Student: What surface does this nanobody cover on its target, an NlpC/P60 domain-containing protein from Actinomycetota?

The target: MQQPEVVPPGQRAAHIALRAVGVPYRWGGESPESGFDCSGLVRWAYGRIGIDLPHSSYALYGEGRRVAESRLESGDVLFFEGLGHVGLYLGRGRMVHAPQSGRSVEVVHLGIGSLGYGGQLIGARRFAPT

The starting binder: QVQLVESGGGLVQAGGTLKLSCAASGSLSSSSEVAWYRQAPGKQRELVASIFRDGETLYADSVKGRFTISKDNAENTLYLRMNSLKPEDTAVYYCKADVLVRGVFLNYWGQGTQVTVSS

Backbone model:
Amino acid sequence: MQQPEVVPPGQRAAHIALRAVGVPYRWGGESPESGFDCSGLVRWAYGRIGIDLPHSSYALYGEGRRVAESRLESGDVLFFEGLGHVGLYLGRGRMVHAPQSGRSVEVVHLGIGSLGYGGQLIGARRFAPT
Amino acid sequence: QVQLVESGGGLVQAGGTLKLSCAASGSLSSSSEVAWYRQAPGKQRELVASIFRDGETLYADSVKGRFTISKDNAENTLYLRMNSLKPEDTAVYYCKADVLVRGVFLNYWGQGTQVTVSS
């Protein structure tokens, strides 16, 4: 009998979000068909694994377990821009996010100038079950 | 435990149609996601289509409009209907089921079925 691969829930949510790379940003969007805003991508990815999250970056910040920057894991939700922006951590200093109108879901490196996302990390939250 | 067995692959002319089946030994209705992946020689395994537990489907851009994923929970079988086949669809096709167990996902894979599309 073939042994299954074991995947932590946060890692699975992050991998699902990666499937959305190239989907256009749409304010209020929460599906690949309608497009995504930043919290809509997070809600959609976690919804695929049965975790129902609010479509609001501010509400997301008030939920989940707080995570220190030194302990980030794949699937953690990262907050920026006074809680006005969120993305999903991929590990190794990368995140997937829906950035803004006129752009599409993309992967960026955190804290890297013109080639990366330069916003200051406000905090992180973990929504996957322990 | 879930065992997955694919069938229905074969050699077909470009423009042709095939229907793949994946028989499961465990319940597909309890799976978080059931999916078809494919791997061409020398390439990474890629998602073709998936169905989540809530019924939402996803398709790779390269197959949208040509392939249809479906499942029959009573027969415990996942299907992939492939129309308008192209030589670039040539690959081994794998069935996958993801099941949440004790806080982690377990990914079960089938053995694969070869699809070859001649030009």
């Amino acid at each position: 009998m073939q042994q299954p691969e074991v995947v932590p829930p946060g890692q699975r949510a992050a991998h699902i979000a990666l499937r959305a790379v190239g989907v256009p940003y749409r304010w209020g969007g929460e599906s690949p068909e309608s497009g995504f805003d930043c919290s809509g991508l997070v809600r959609w990815a976690y919804g695929r694994i049965g975790i129902d999250l609010p479509h609001s970056s501010y509400a997301l910040y008030g939920e989940g377990r707080r995570v220190a920057e030194s302990r980030l894991e794949s699937g953690d939700v990262l907050f920026f821009e006074g809680l006005g922006h969120v993305g999903l951590y991929l590990g190794r200093g990368r995140m997937v996010h829906a950035p803004q109108s006129g752009r599409s879901v993309e992967v960026v490196h955190l804290g890297i100038g013109s080639l990366g996302y330069g916003g200051q990390l406000i905090g992180a939250r973990r929504f996957a079950p322990t | 435990q879930v065992q997955l067995v694919e069938s229905g692959g074969g050699l077909v002319q470009a423009g042709g149609t095939l229907k793949l089946s994946c028989a499961a030994s465990g319940s597909l209705s309890s799976s978080s996601e059931v999916a078809w992946y494919r791997q061409a020689p020398g390439k990474q395994r890629e998602l073709v289509a998936s169905i989540f537990r809530d019924g939402e489907t996803l398709y790779a851009d390269s197959v949208k409009g040509r392939f249809t994923i479906s499942k029959d929970n009573a027969e415990n079988t996942l299907y992939l209907r492939m129309n308008s086949l192209k030589p670039e669809d040539t690959a081994v096709y794998y069935c996958k089921a993801d099941v949440l167990v004790r806080g982690v996902f377990l990914n079960y894979w089938g053995q694969g079925t070869q699809v070859t599309v001649s030009s």

Tutor: It covers a strand near the N-terminus and a neighbouring helical face bearing the target's R12, R19, W44 and R48. Numbering is sequential along each chain, not by an antibody scheme, and mutations always refer to the binder. All structures and outcomes here are computed, with no experiment behind them.

Student: Before I order L58F, in CDR2, does it hurt binding?

Tutor: No, it is predicted to help, and becomes the baseline. L58 lies against the target's W44, whereas F58 rests on R19, perhaps because a flat ring suits arginine's flat end. The binder's L100 also gains contact with the target's P129.

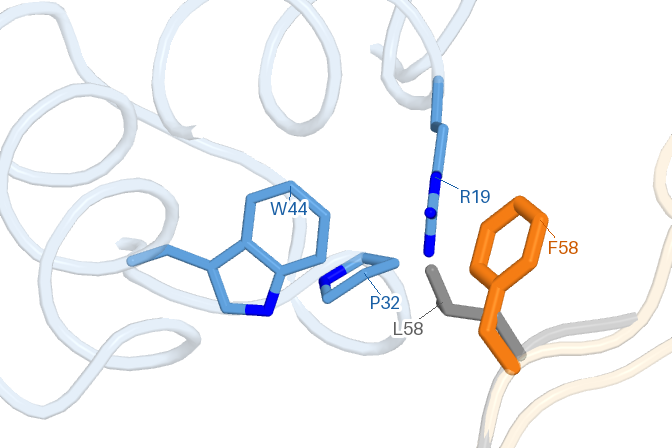
L58F near the target's R19, P32 and W44, with the old side chain gray, the new orange and target residues blue. These views use one predicted model apiece and draw its polar contacts as dashes; only those that persist from model to model count as bonds in the text.

Student: Does Y108M, in CDR3, hold on as well as before?

Tutor: No, the predicted hold is weaker. Both residues touch the target's P4, so the contacts don't explain it, though a ring may fit proline better than a flexible chain.

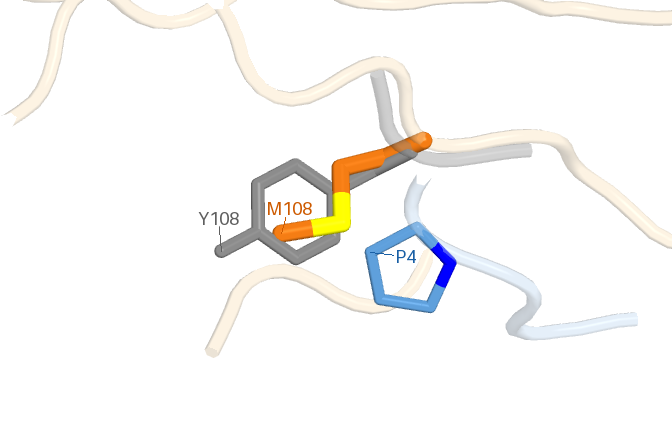
Y108M beside the target's P4.

Student: How would S50K, in CDR2, fare against the baseline?

Tutor: Likely far worse. S50 just grazes the target's R19, and with lysine no reliable pose emerges. A long, positive side chain probably crowds and repels that arginine.

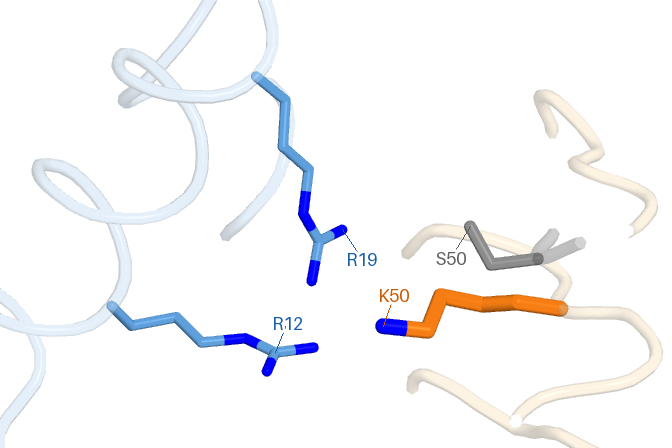
S50K near the target's R12 and R19.

Student: Rate F52W, E56W and G103L together: helpful, harmful or neutral?

Tutor: Very harmful, by prediction. In CDR2, W52 keeps the target's R48 and reaches I16 and R19. W56 meets the target's P32, E33 and W44 but gives up glutamate's salt bridge to R48. In CDR3, L103 only brushes the target, and L100 leaves P129. The lost bridge may matter, but no mutation is isolated.

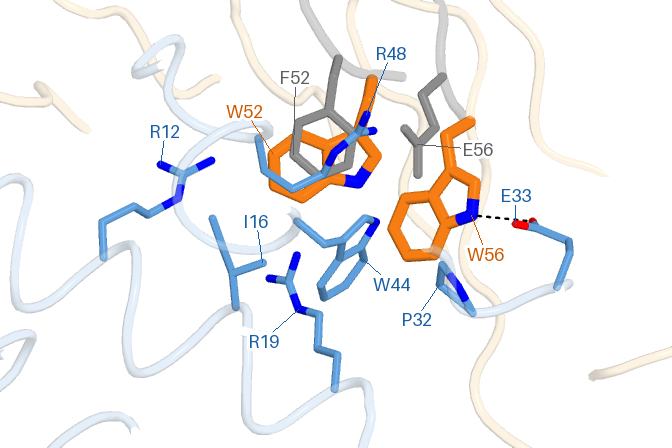
E56W and F52W among the target's I16, R19, P32, E33, W44 and R48.

Student: Do F52D, E56M and F105W improve affinity?

Tutor: No, predicted affinity drops sharply, with no credible pose. The first two remove a ring and a charge from the target's R48. The third enlarges a CDR3 residue nestled among the target's P9, R12 and I49. Any could be responsible.

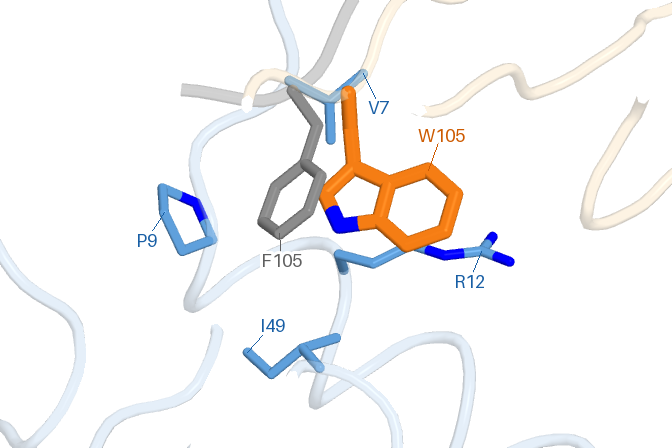
F105W near the target's V7, P9, R12 and I49.

Student: Does L100D, in CDR3, lose or gain affinity?

Tutor: It loses predicted affinity. Leucine leans on the target's P129, while aspartate finds no lasting partner. A charge seems a poor substitute beside that nonpolar ring.

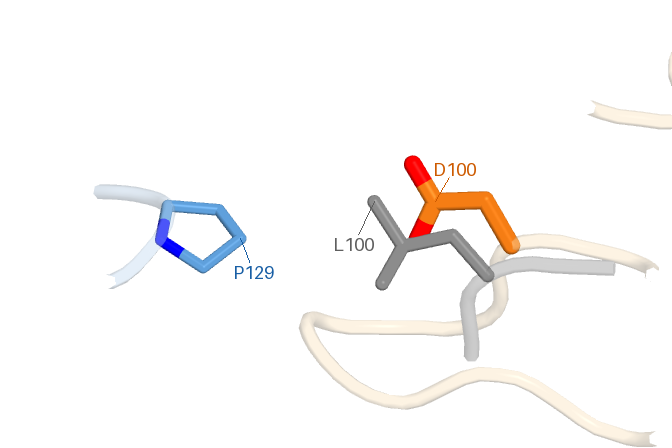
L100D beside the target's P129.

Student: Would ordering S32R, in CDR1, cost me binding?

Tutor: Yes, predicted binding suffers badly. Serine sits at the edge of the target's R12, R48 and I49, and arginine leaves the pose unresolved. It plausibly brings too much bulk and positive charge between two arginines.

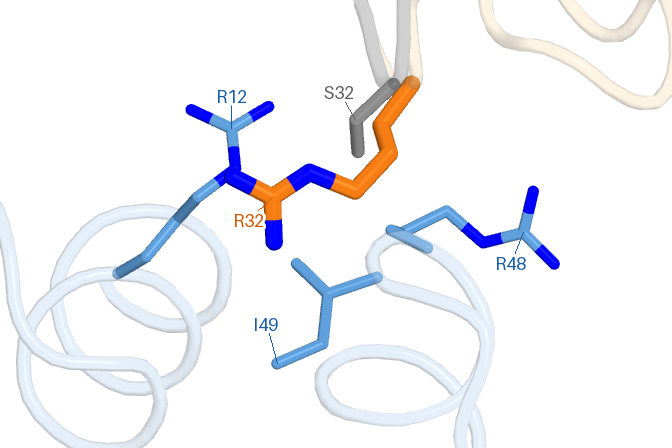
S32R laid onto the earlier design's pose, near the target's R12, R48 and I49.

Student: With S32N, R53K and G103P, does the binder hold on as well?

Tutor: Yes, and better in the prediction, so all three enter the baseline. Unlike serine, N32 hydrogen-bonds to the target's R12 and the backbone of R48. Position 53, in CDR2, has no steady contact either way. P103 skims the target's P9 and P129 and may stiffen CDR3. The new bonds are an appealing explanation, but this step cannot divide the credit.

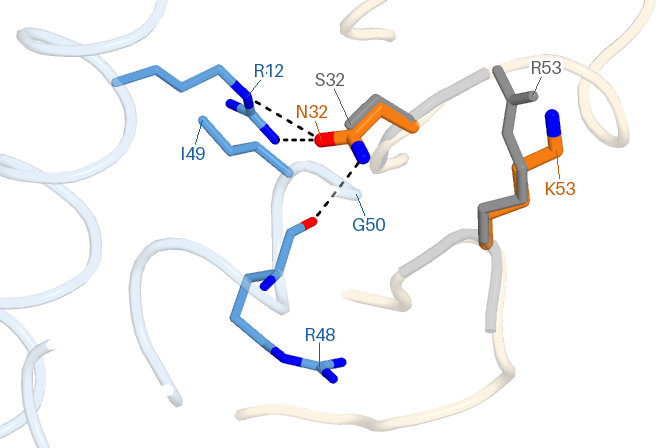
S32N and R53K, with the target's R12, R48, I49 and G50.

Student: How would D98T, in CDR3, compare?

Tutor: Likely better, and it is carried forward. Threonine gives up aspartate's salt bridge to the target's R12 but still lies against it, and the binder's S50 gains a hydrogen bond to R19. Perhaps a neutral residue is easier to bury here, with the binder's E33 already pairing with R12.

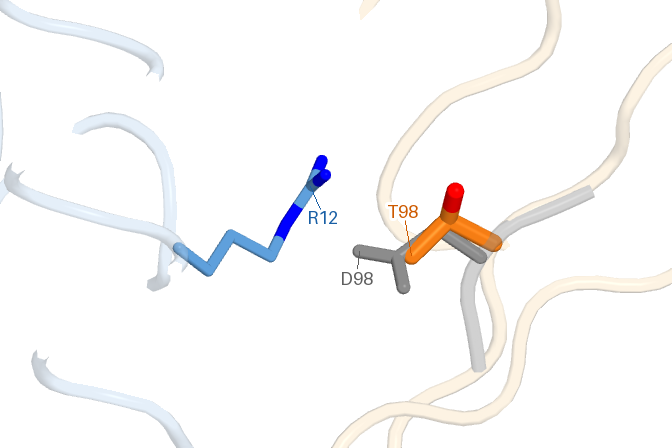
D98T beside the target's R12.

Student: How do you rate V104D, in CDR3?

Tutor: Neutral in the prediction, so valine stays. Both residues contact the target's V6, suggesting a site exposed enough to tolerate charge. The binder's S50 loses its bond to R19 without evident cost.

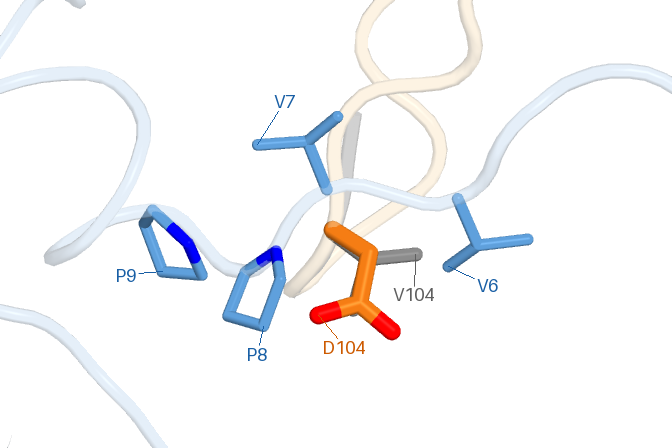
V104D along the target's V6, V7, P8 and P9.

Student: Is affinity improved by F52Q, L106Y and N107W?

Tutor: No, predicted affinity falls steeply, and no dependable pose remains. In the baseline, F52 covers the target's I16 and R48, L106 covers P4 and V6, and N107 bonds to E5. Losing the CDR2 ring or crowding the target's strand with larger CDR3 residues could each do it.

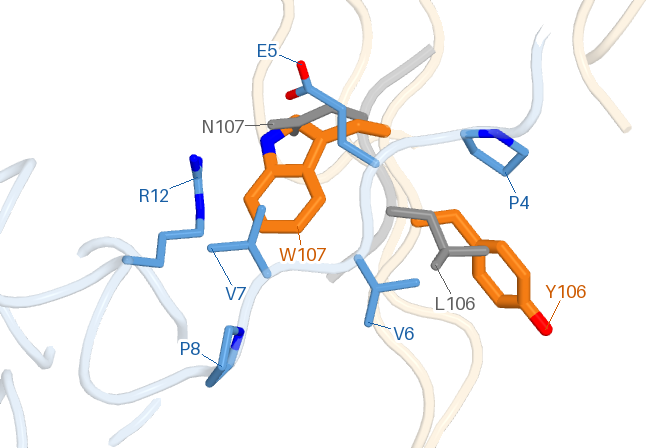
N107W and L106Y laid onto the earlier design's pose, along the target's P4, E5, V6 and V7.

Student: Do D54N, P103G and N107D together gain or lose affinity?

Tutor: They lose it, by prediction. In CDR2, N54 cannot keep aspartate's salt bridge to the target's R48. G103 gives up the contacts proline now makes with the target's P129 and T130. D107 keeps its backbone bond to the target's E5 but puts like charges together. This step alone cannot separate them.

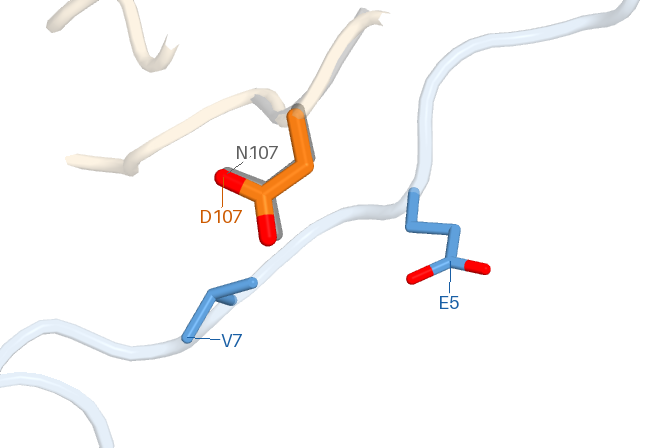
N107D beside the target's E5 and V7.

Student: If I order E33I, in CDR1, does binding suffer?

Tutor: Yes, heavily in the prediction. The binder's E33 forms salt bridges with both R12 and R19 of the target, and with isoleucine no convincing pose appears. That shared negative charge looks central to the interface.

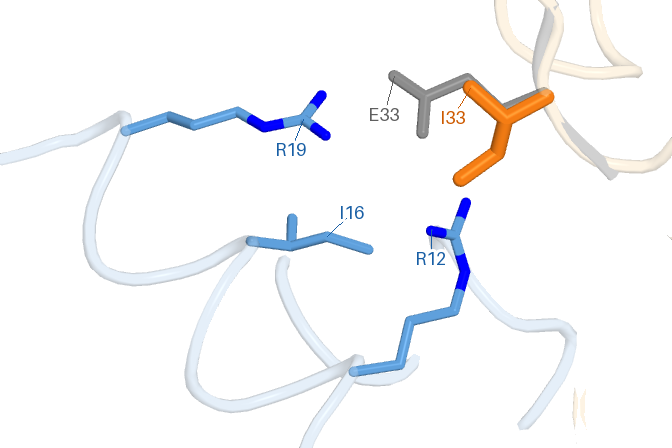
E33I laid onto the earlier design's pose, near the target's R12, I16 and R19.

Student: Does D54P hold on as well as the baseline?

Tutor: No, it is expected to hold less well. The salt bridge to the target's R48 goes, and proline makes no steady contact. The binder's S50 loses its bond to R19, while its E56 and K96 approach like charges, the target's E33 and R19 respectively. Proline may also distort the loop.

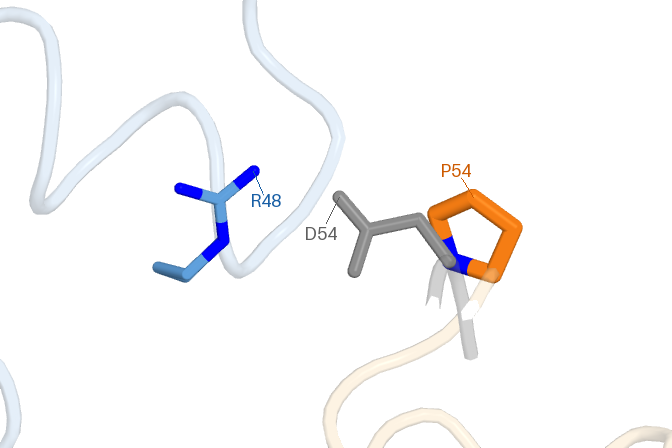
D54P near the target's R48.

Student: How would N32Y, S50N and F105L fare?

Tutor: Likely far worse. Y32 trades asparagine's hydrogen bonds for contact with the target's I49 and G50, and N50 loses serine's bond to R19. L105 keeps phenylalanine's partners and its backbone bond to the target's V7. The binder's E56 and T98 also stop nestling against R48 and R12, respectively. The lost polar contacts are plausible causes, though none is isolated.

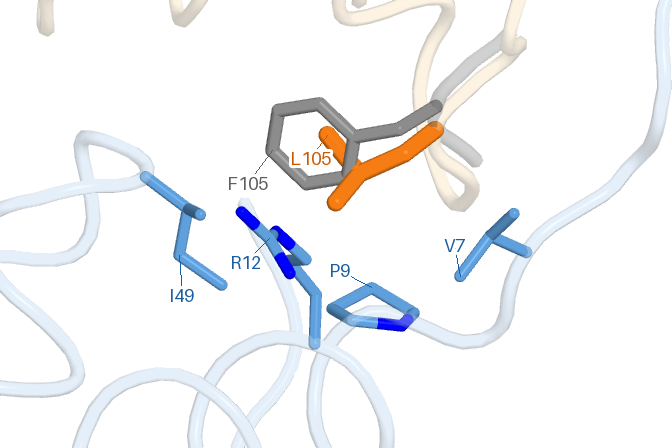
F105L among the target's V7, P9, R12 and I49.

Student: And N107D alone: helpful, harmful or neutral?

Tutor: Predicted to be neutral, so asparagine stays. The backbone bond to the target's E5 survives, and seems to matter more than the lost side-chain contacts or the nearby like charge. That points to D54N, P103G or both in the earlier combined loss.

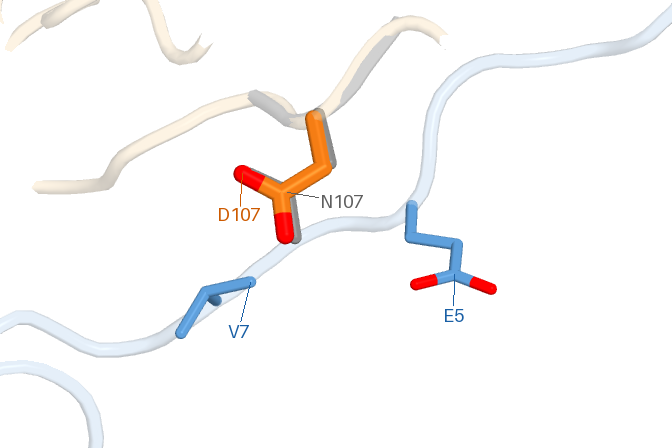
N107D on its own, beside the target's E5 and V7.

Student: Which design is best overall?

Tutor: The one carrying S32N, R53K, L58F, D98T and G103P. Its modelled interface is confident, and its predicted binding is far better than the starting binder's.

Its sequence: QVQLVESGGGLVQAGGTLKLSCAASGSLSSSNEVAWYRQAPGKQRELVASIFKDGETFYADSVKGRFTISKDNAENTLYLRMNSLKPEDTAVYYCKATVLVRPVFLNYWGQGTQVTVSS

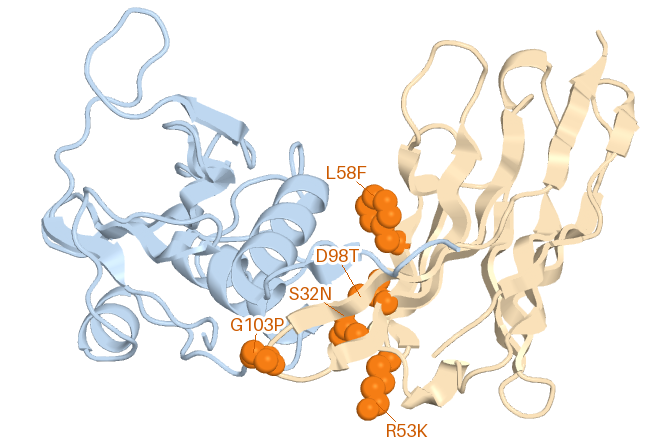
The final complex, with the target pale blue, the binder pale orange and side chains differing from the start as orange spheres.

Student: So what does this target want from a binder?

Tutor: The predictions favor acidic and neutral partners for its arginines. The binder's E33 bridges R12 and R19, while D54 and E56 pair with R48. Compact polar residues fit nearby at 32, 50 and 98, where threonine beats aspartate, so not every salt bridge pays. Phenylalanine at 58 rests on R19, and the one at 52 covers I16 and R48, although 52 and 56 only ever change in combinations.

Along the target's strand, the favored design keeps backbone bonds from F105 and N107, with nonpolar contacts from F105, L106 and Y108. Aspartate is tolerated at 104 and 107. The predictions argue against long positive side chains at 32 or 50, isoleucine at 33, proline at 54, aspartate at 100 and methionine at 108.